# Nanobody variants against a Bacillota arsenate reductase

The surface this nanobody covers on arsenate reductase from Bacillota takes in several β-strands, a neighbouring helical stretch and adjoining loops. It offers a mixture of hydrophobic, polar and charged side chains.

Target sequence: MNIQIFGKSKCFDTKKAERYFKERRISFQSVDLLKYGISPGELKSVKNAVGLDALIDARHPDAALLTYLAYEEDKLEKLLEVPRLLKTPIVRNGRQATVGYCPEIWKDWS

Starting nanobody: QVQLVESGGGLVQAGGSLRLSCAASGRISKLWIMGWYRQAPGKQRELVAAIRYYGFTHYGDFVKGRFTISRGNAKNTVYLQMNSLSVEDTAVYYCAADPDGAFTINSVTEEDFDYWGQGTQVTVSS

Predicted complex (target, then binder):
């Protein structure tokens, strides 16, 4: 099990995800998304697992910036440039991924 | 294509310091992960340190705070400051880069890097 968590410092669900793995003594890498970003390869892997719409924080006032982009690749590039538009936590286990607090999925991971 | 050129290797006495540099040239896209590997004679190549574009770092367990990786993104350069060197640090040190950064969970592996330098020899004498 190789756990990586991309999150925001003010995101409550990020803190819940970190607590979930800590309480189960599962090691994880915690990445502050706004400070360190997410790479193109990481984001593409998450998009392949959960779909593009699941990545987007639709409640963010700037999410409308994505509606002007016709192609998925352009939306992904904008998300790389403006990580605050990403919904957090993003939790990866190899090619598996979730967005949000998803203990019902994580419990079945190996 | 990207070419990586290391510099700064050489002979140093135990307890000493060296600073390695690696410059990337060629078609310059963002290199999401850059890093340093080393290989001593008869041993497998092992991770020394890796750094993400915005500064998140990872070190091999043997480093134990003695080495520091840093990068200058304007020049696509990565550095390795090596302090408190011992004879066990004698190896060829290789610069590596991965433009996409696709595999970074908990550790990077040799297979994660697309581009490699030719290596620079570091020799630590007692």
């Amino acid at each position: 099990m190789n756990i990586q968590i991309f999150g925001k410092s003010k995101c409550f669900d990020t803190k819940k995800a970190e607590r979930y793995f800590k309480e189960r003594r599962i090691s994880f890498q915690s990445v502050d998304l706004l400070k360190y970003g997410i790479s193109p390869g990481e984001l593409k892997s998450v998009k392949n697992a959960v779909g593009l719409d699941a990545l987007i924080d639709a409640r963010h006032p700037d999410a409308a910036l994505l509606t002007y982009l016709a192609y998925e690749e352009d939306k992904l590039e904008k998300l790389l440039e403006v990580p605050r538009l990403l919904k957090t936590p993003i939790v990866r286990n190899g090619r598996q991924a979730t967005v949000g607090y998803c203990p019902e999925i994580w419990k079945d991971w190996s | 294509q990207v070419q990586l050129v290391e510099s700064g290797g050489g002979l140093v006495q135990a307890g000493g310091s060296l600073r390695l540099s690696c410059a990337a040239s060629g078609r310059i896209s963002k290199l999401w992960i850059m890093g340093w590997y080393r290989q001593a004679p008869g041993k497998q190549r092992e991770l020394v340190a890796a750094i993400r574009y915005y500064g998140f770092t990872h070190y091999g367990d043997f480093v134990k705070g003695r080495f520091t990786i840093s990068r200058g993104n304007a020049k696509n350069t990565v550095y390795l400051q090596m302090n408190s060197l011992s004879v066990e640090d004698t190896a060829v040190y290789y610069c590596a880069a991965d433009p996409d950064g696709a595999f970074t969970i908990n550790s990077v592996t040799e297979e994660d890097f697309d581009y490699w330098g030719q290596g620079t020899q570091v020799t630590v004498s007692s």

All structures and effects on binding described here are computed rather than measured. Residues are numbered sequentially along each chain, not by an antibody scheme. Mutations are always in the nanobody, and each variant is built on and compared with the baseline, meaning the best design up to that point. The starting nanobody has no reliably modelled position on the target, so its contacts cannot be assigned.

1. G55Y replaces a CDR2 glycine that has no known target partner. The result is a predicted loss, and the variant cannot be placed reliably either. Glycine allows backbone angles that other residues resist, so tyrosine may strain the loop, though there are no contacts to check this against.

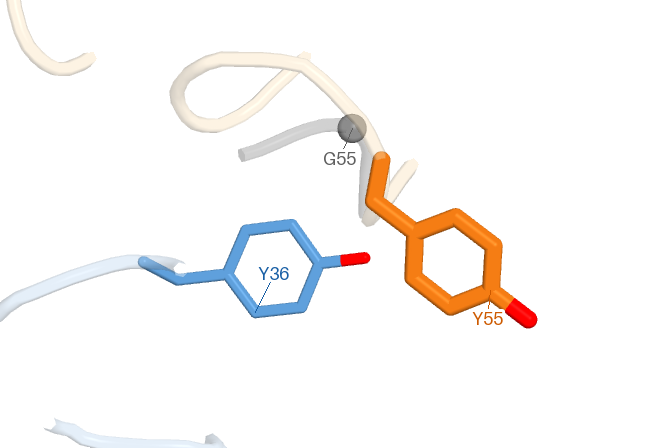
G55Y near target Y36 with the binders superposed, showing the old residue in gray, the new side chain in orange and the target in blue. These views use one predicted model apiece and draw its polar contacts as dashes; the description keeps to bonds found in a majority of the models.

2. G55P+F56D+A102S alters two adjacent CDR2 residues and a CDR3 alanine, all without assigned contacts. This variant is expected to be a weaker binder, and its docking stays uncertain. A stiffer backbone, a charge in place of an aromatic ring and an added hydroxyl arrive together, and any of them could be responsible.

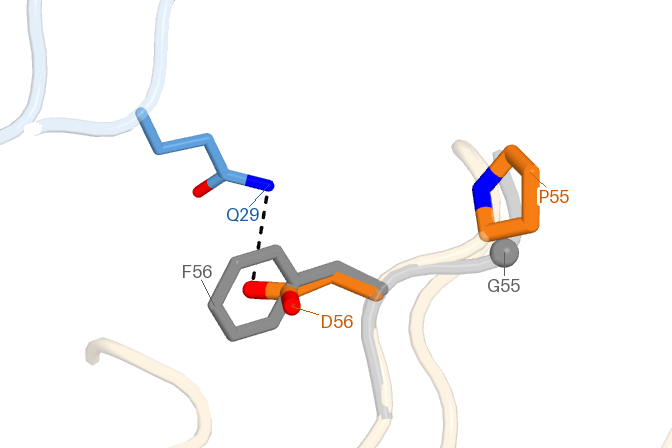
F56D and G55P near target Q29, with the binders superposed.

3. W32S exchanges a CDR1 tryptophan, whose partners are undefined, for a small polar residue. A predicted loss follows, again with no dependable pose. Removing the indole plausibly takes away a broad packing surface that serine cannot supply.

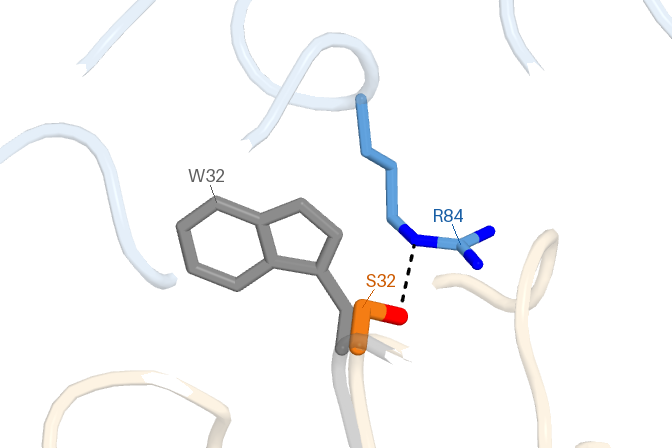
W32S and target R84, with the binders superposed.

4. R52N+Y54H+A102G removes a positive charge and shrinks a ring in CDR2, and trims a methyl group from CDR3. None of the old residues has an established partner. The combination gives a predicted loss. With no trustworthy complex on either side of the comparison, the cause remains open.

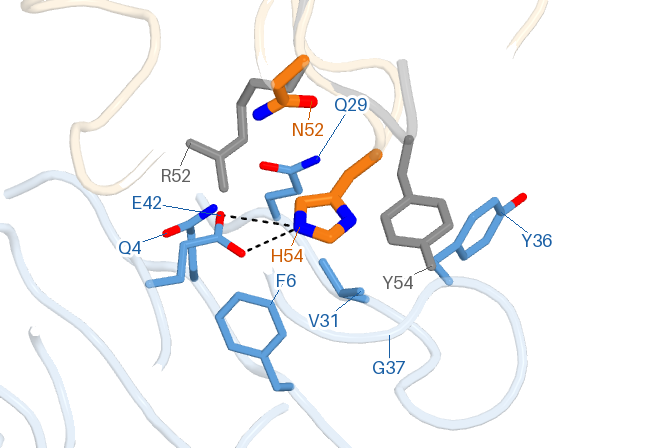
Y54H and R52N on superposed binders, among target residues including F6, V31, Y36 and E42.

5. W32Y puts a smaller aromatic residue in place of the same unplaced tryptophan. The variant is expected to be a weaker binder, and its position is unresolved. Since serine and tyrosine both fall short, the size or shape of the indole probably matters beyond aromatic character alone.

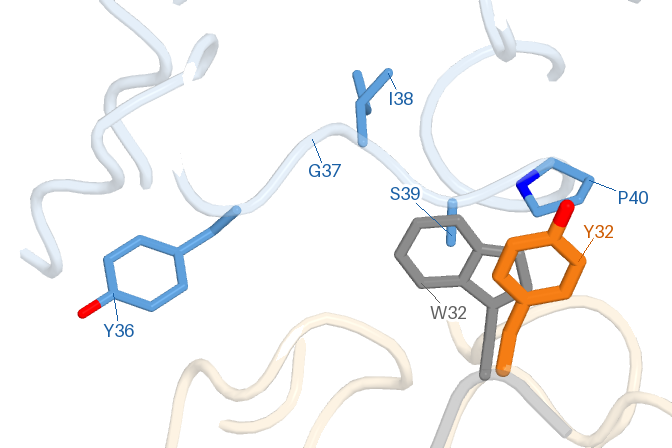
W32Y beside the target stretch from Y36 to P40.

6. W32F+F56A+D100Y reduces two aromatic side chains and swaps a CDR3 aspartate for a ring, all at positions without defined contacts. The outcome is a predicted loss, and no clear binding mode emerges. That agrees with the other replacements of W32, although the two accompanying mutations may contribute.

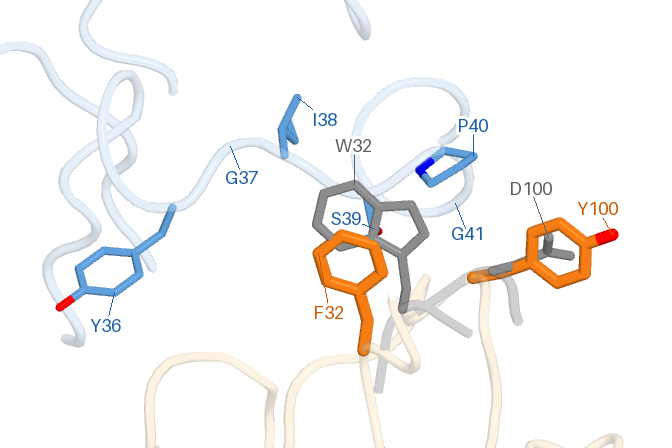
W32F and D100Y with target residues Y36 through G41.

7. Y54W+A102Y+I105E enlarges two side chains and makes a hydrophobic CDR3 position acidic. What the old residues touch is unknown. This design is expected to be a weaker binder and has no settled pose. Either bulk or charge could be unfavorable, but the models cannot distinguish them.

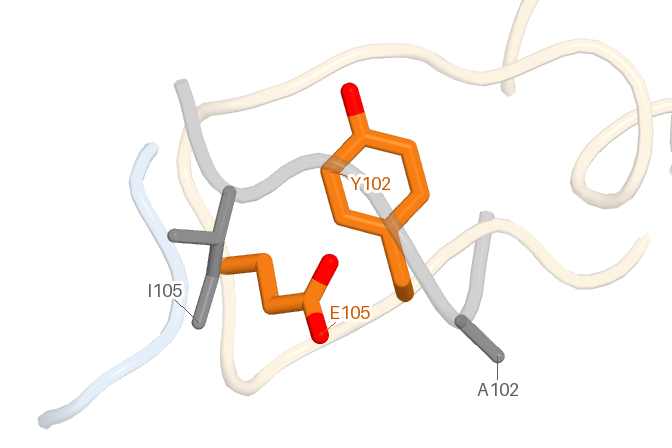
A102Y and I105E on superposed binders, with no target residue near enough to draw.

8. I105Q replaces that CDR3 isoleucine, still without an assigned partner, with a flexible, neutral amide. Predicted binding is essentially unchanged and the placement remains doubtful, so the starting design stays as the baseline. Making this position polar is apparently not enough to help.

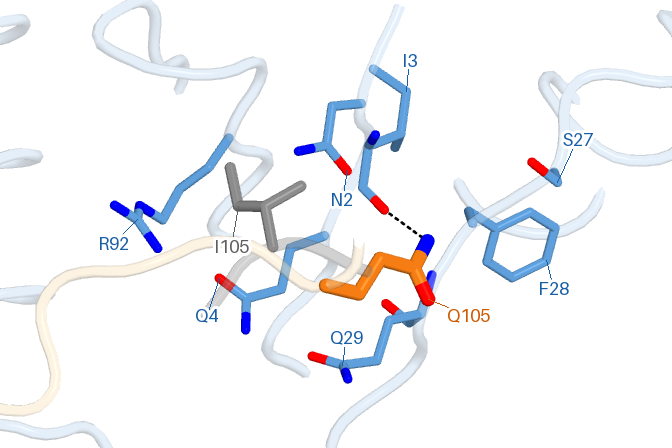
I105Q among target residues including N2, Q4, Q29 and R92.

9. I105T changes the same unplaced isoleucine to a smaller residue that keeps its β-branch and carries a hydroxyl. This brings a predicted gain and becomes the baseline. The complex can now be modelled with confidence, yet T105 only grazes target Q29. So light a contact does not explain the gain, which may come indirectly from the way CDR3 sits.

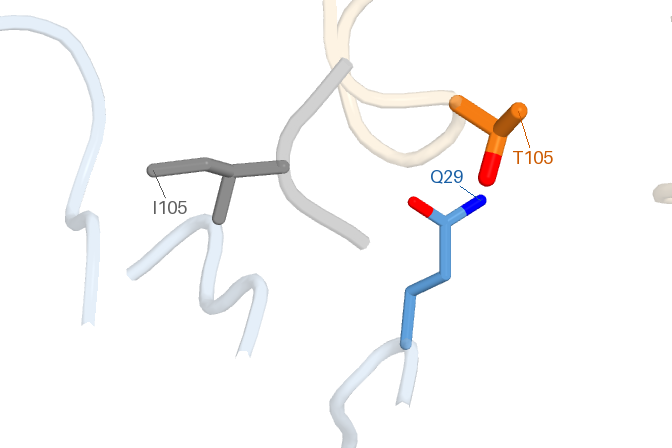
I105T next to target Q29, with the binders superposed.

10. N106F replaces a CDR3 asparagine that lies against target N2 and hydrogen-bonds to it. There is no appreciable predicted change, and N106 is retained. The phenylalanine rests instead on target S27, F28 and Q29, suggesting that new packing roughly pays for the lost polar contact.

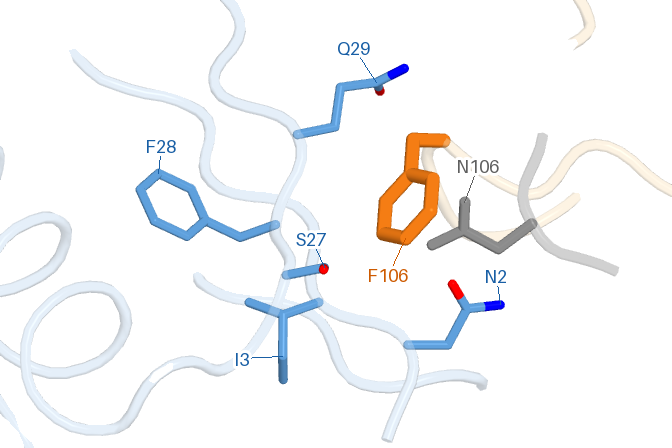
N106F on superposed binders, with target N2, I3, S27, F28 and Q29.

11. F56N puts a small amide where a CDR2 ring lies across target Q29, V31 and Y36. The predicted loss is large, and the nanobody no longer has a reliable pose. Asparagine presumably cannot cover the nonpolar surfaces of valine and tyrosine as phenylalanine does. As a single mutation, this points directly to the importance of F56 in this baseline.

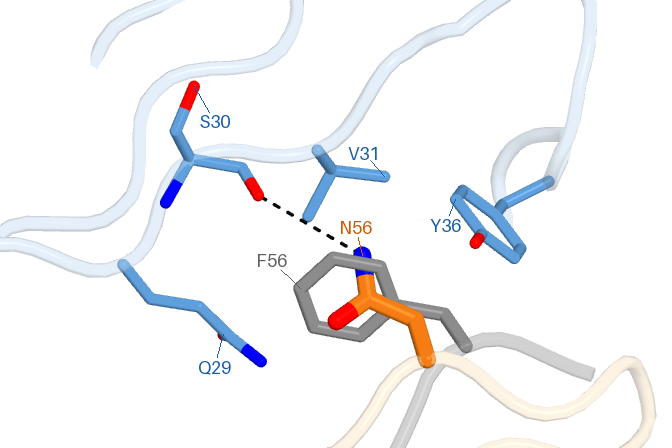
F56N with target Q29, S30, V31 and Y36.

12. H58T changes a CDR2 histidine that just brushes target Q29. The variant is expected to bind about as well as the baseline and is not carried forward. Threonine makes the same marginal contact, as might be expected at a rim position where neither side chain contributes much.

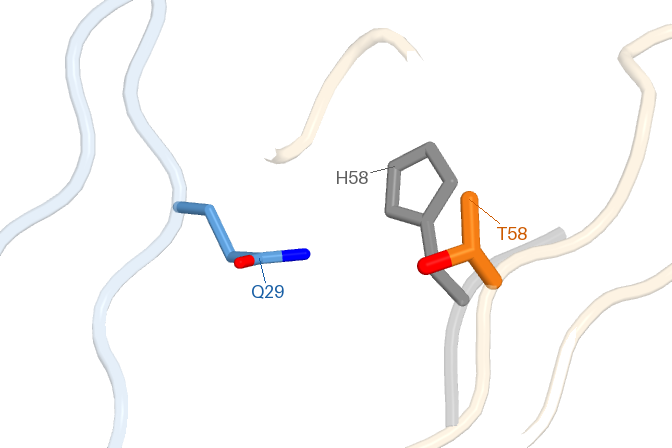
H58T beside target Q29.

13. T104P replaces a CDR3 threonine that hydrogen-bonds to target N2. The result is a large predicted gain, and the mutation joins I105T in the baseline. The backbone of P104 accepts a hydrogen bond from target Q29, and its neighbours pick up contacts too. Nanobody D100 settles against target P40, while nanobody F103 meets target Q29 and makes a backbone hydrogen bond to target E42. Proline restricts backbone rotation, so it likely holds CDR3 in a shape that suits this surface, with benefits spread along the loop.

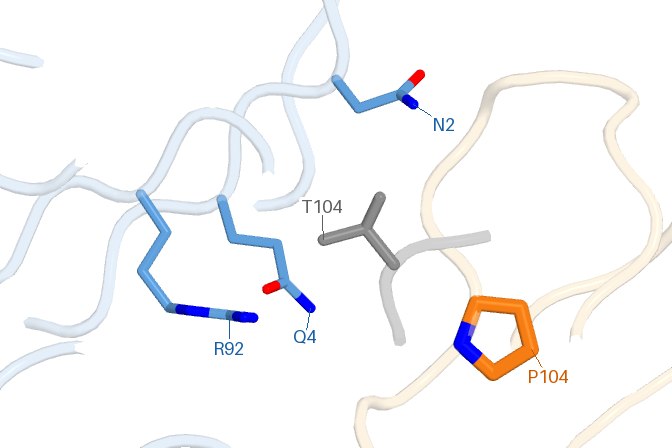
T104P with target N2, Q4 and R92.

14. A102K puts a long, positively charged side chain in place of an alanine that lightly touches target E42 and R92. This variant is expected to be a weaker binder. Lysine only skims the same pair and forms no salt bridge with the glutamate. The contacts say little about why, though the nearby arginine's charge or a lack of room could count against it.

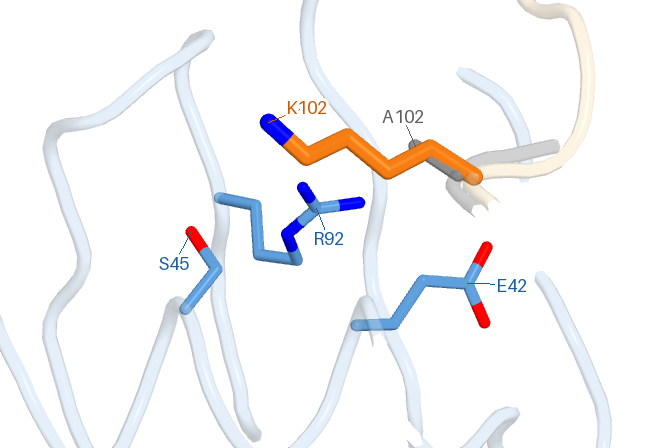
A102K near target E42, S45 and R92.

15. R52N+Y54F+G101R changes three contacting residues. In the baseline, R52 lies against target F6 and forms a salt bridge with target E42, Y54 leans on target Y36, and the G101 backbone hydrogen-bonds to target S39. A large predicted loss results, with no dependable pose left to inspect. Losing the salt bridge, removing the tyrosine hydroxyl and crowding the glycine site are all plausible causes that this variant cannot separate.

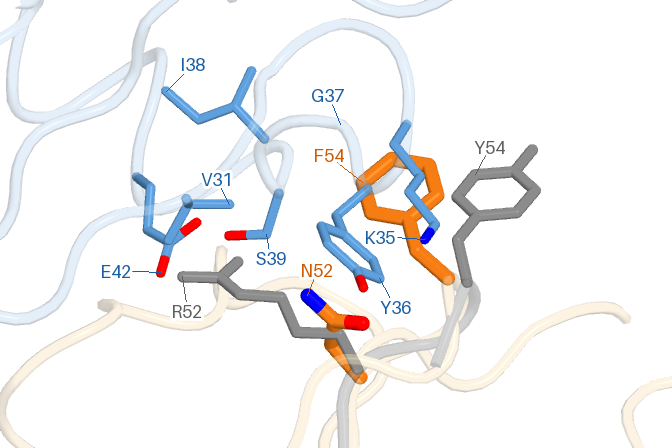
R52N and Y54F on superposed binders, with target residues including V31, Y36, S39 and E42.

16. R52S+F103S+T105I shortens two large side chains and restores the original isoleucine. Beforehand, R52 has its contacts with target F6 and E42, and F103 touches target Q29 and bonds through its backbone to E42. T105 now hydrogen-bonds to target N2 and sits against target Q4. The variant is expected to be a stronger binder, and all three mutations enter the baseline. Neither serine keeps a consistent target contact and I105 scarcely reaches Q29, but the nanobody shifts. Its Y53 comes onto target Y36 and its Y54 onto target F6 and V31, while its F56 leaves target S30, V31 and Y36. The gain probably reflects this rearrangement, perhaps because removing the arginine lets Y54 reach F6, although no single mutation can take the credit. The return of isoleucine also shows that T105 is dispensable in this setting.

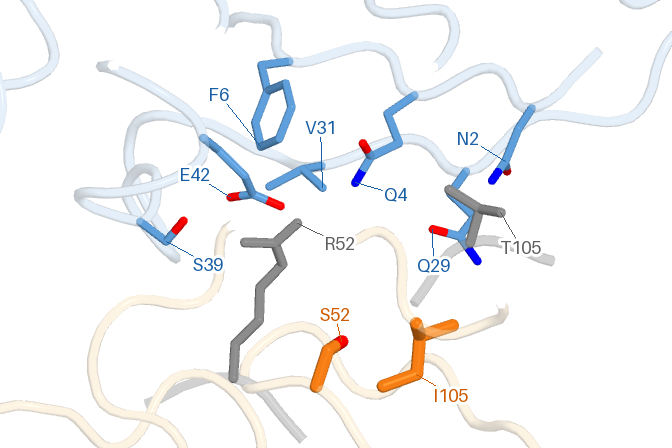
R52S and T105I among target residues including N2, Q4, F6, Q29 and E42.

17. G101M adds a long side chain to the CDR3 glycine whose backbone hydrogen-bonds to target S39. The outcome is a predicted loss. Methionine keeps that bond and adds packing against target S39 and E42. However, nanobody D100 loses a hydrogen bond to the backbone of target G41, and the backbone of nanobody A102 loses its bond to target R92. The extra bulk seems to displace the neighbouring residues, costing more than the new packing returns.

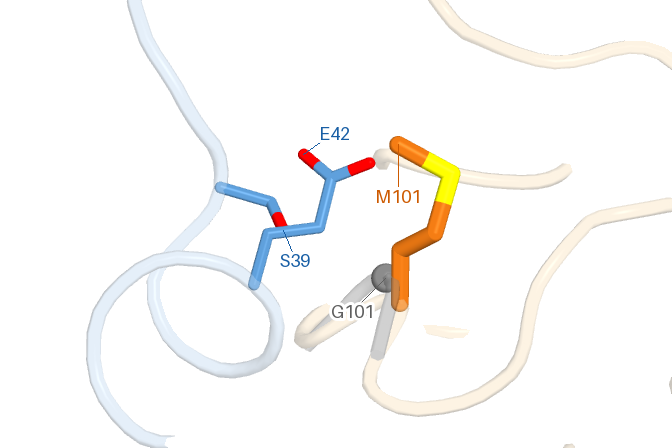
G101M with target S39 and E42.

18. W32V+Y54L+F56L turns three aromatic residues into aliphatic ones. W32 covers target G37, I38, S39 and P40, and F56 rests on target Q29. Y54 fits against target F6, V31, Y36 and E42, with hydrogen bonds to E42 and the backbone of S39. This variant is expected to be a much weaker binder, and it cannot be placed reliably. Hydrophobicity alone appears insufficient, since the replacements offer neither flat rings nor the tyrosine hydroxyl. How the loss divides among them is unknown.

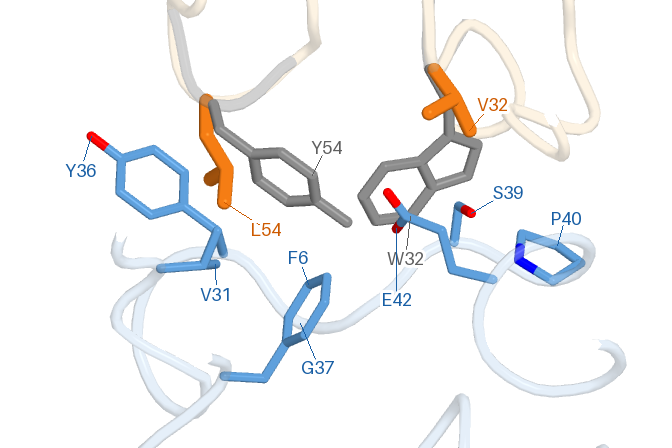
Y54L and W32V on superposed binders, with target residues including F6, V31, Y36, P40 and E42.

The best design overall is variant 16, which differs from the start by R52S+F103S+T104P. It is expected to be a much stronger binder than the starting nanobody, and its interface is modelled with confidence.

Final nanobody: QVQLVESGGGLVQAGGSLRLSCAASGRISKLWIMGWYRQAPGKQRELVAAISYYGFTHYGDFVKGRFTISRGNAKNTVYLQMNSLSVEDTAVYYCAADPDGASPINSVTEEDFDYWGQGTQVTVSS

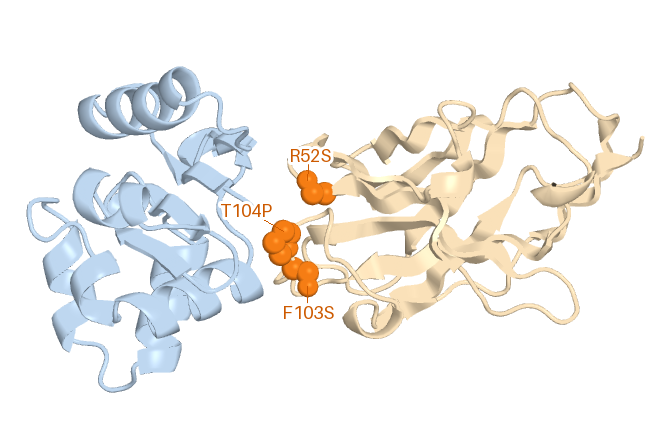
The whole final complex, with the target in pale blue, the nanobody in pale orange and the side chains that differ from the start as orange spheres.

On this target, the predictions favor aromatic side chains in CDR1 and CDR2. Nanobody W32 spans the target from G37 to P40, and every variant that replaces it gives a predicted loss, including serine and tyrosine alone. Nanobody Y54 suits a mixed site, offering a ring to target F6, V31 and Y36 and a hydroxyl to target E42 and the S39 backbone. The case for tyrosine there rests on these contacts and on combined mutations, as it is never changed alone. Beside it, nanobody Y53 covers target Y36 and nanobody F56 meets target Q29, although the direct evidence for F56 comes from before the pose shifts.

In CDR3, the predictions favor small residues next to a conformational restraint. Nanobody D100, G101 and A102 hydrogen-bond to target S39, G41 and R92, largely through their backbones. P104, the one single mutation with a large predicted gain, probably shapes this loop and finishes against target N2, which also hydrogen-bonds to nanobody N106. Serines at 52 and 103 are favored as a set with I105, even at the price of a salt bridge, while positions 58 and 106 each tolerate the one alternative tried.

The changes to avoid, by these predictions, are stripping the rings from nanobody positions 32, 54 and 56, adding long side chains at 101 or 102, and putting a bulky residue in place of G55. Added packing is not expected to help if it disturbs the hydrogen bonds that CDR3 already makes.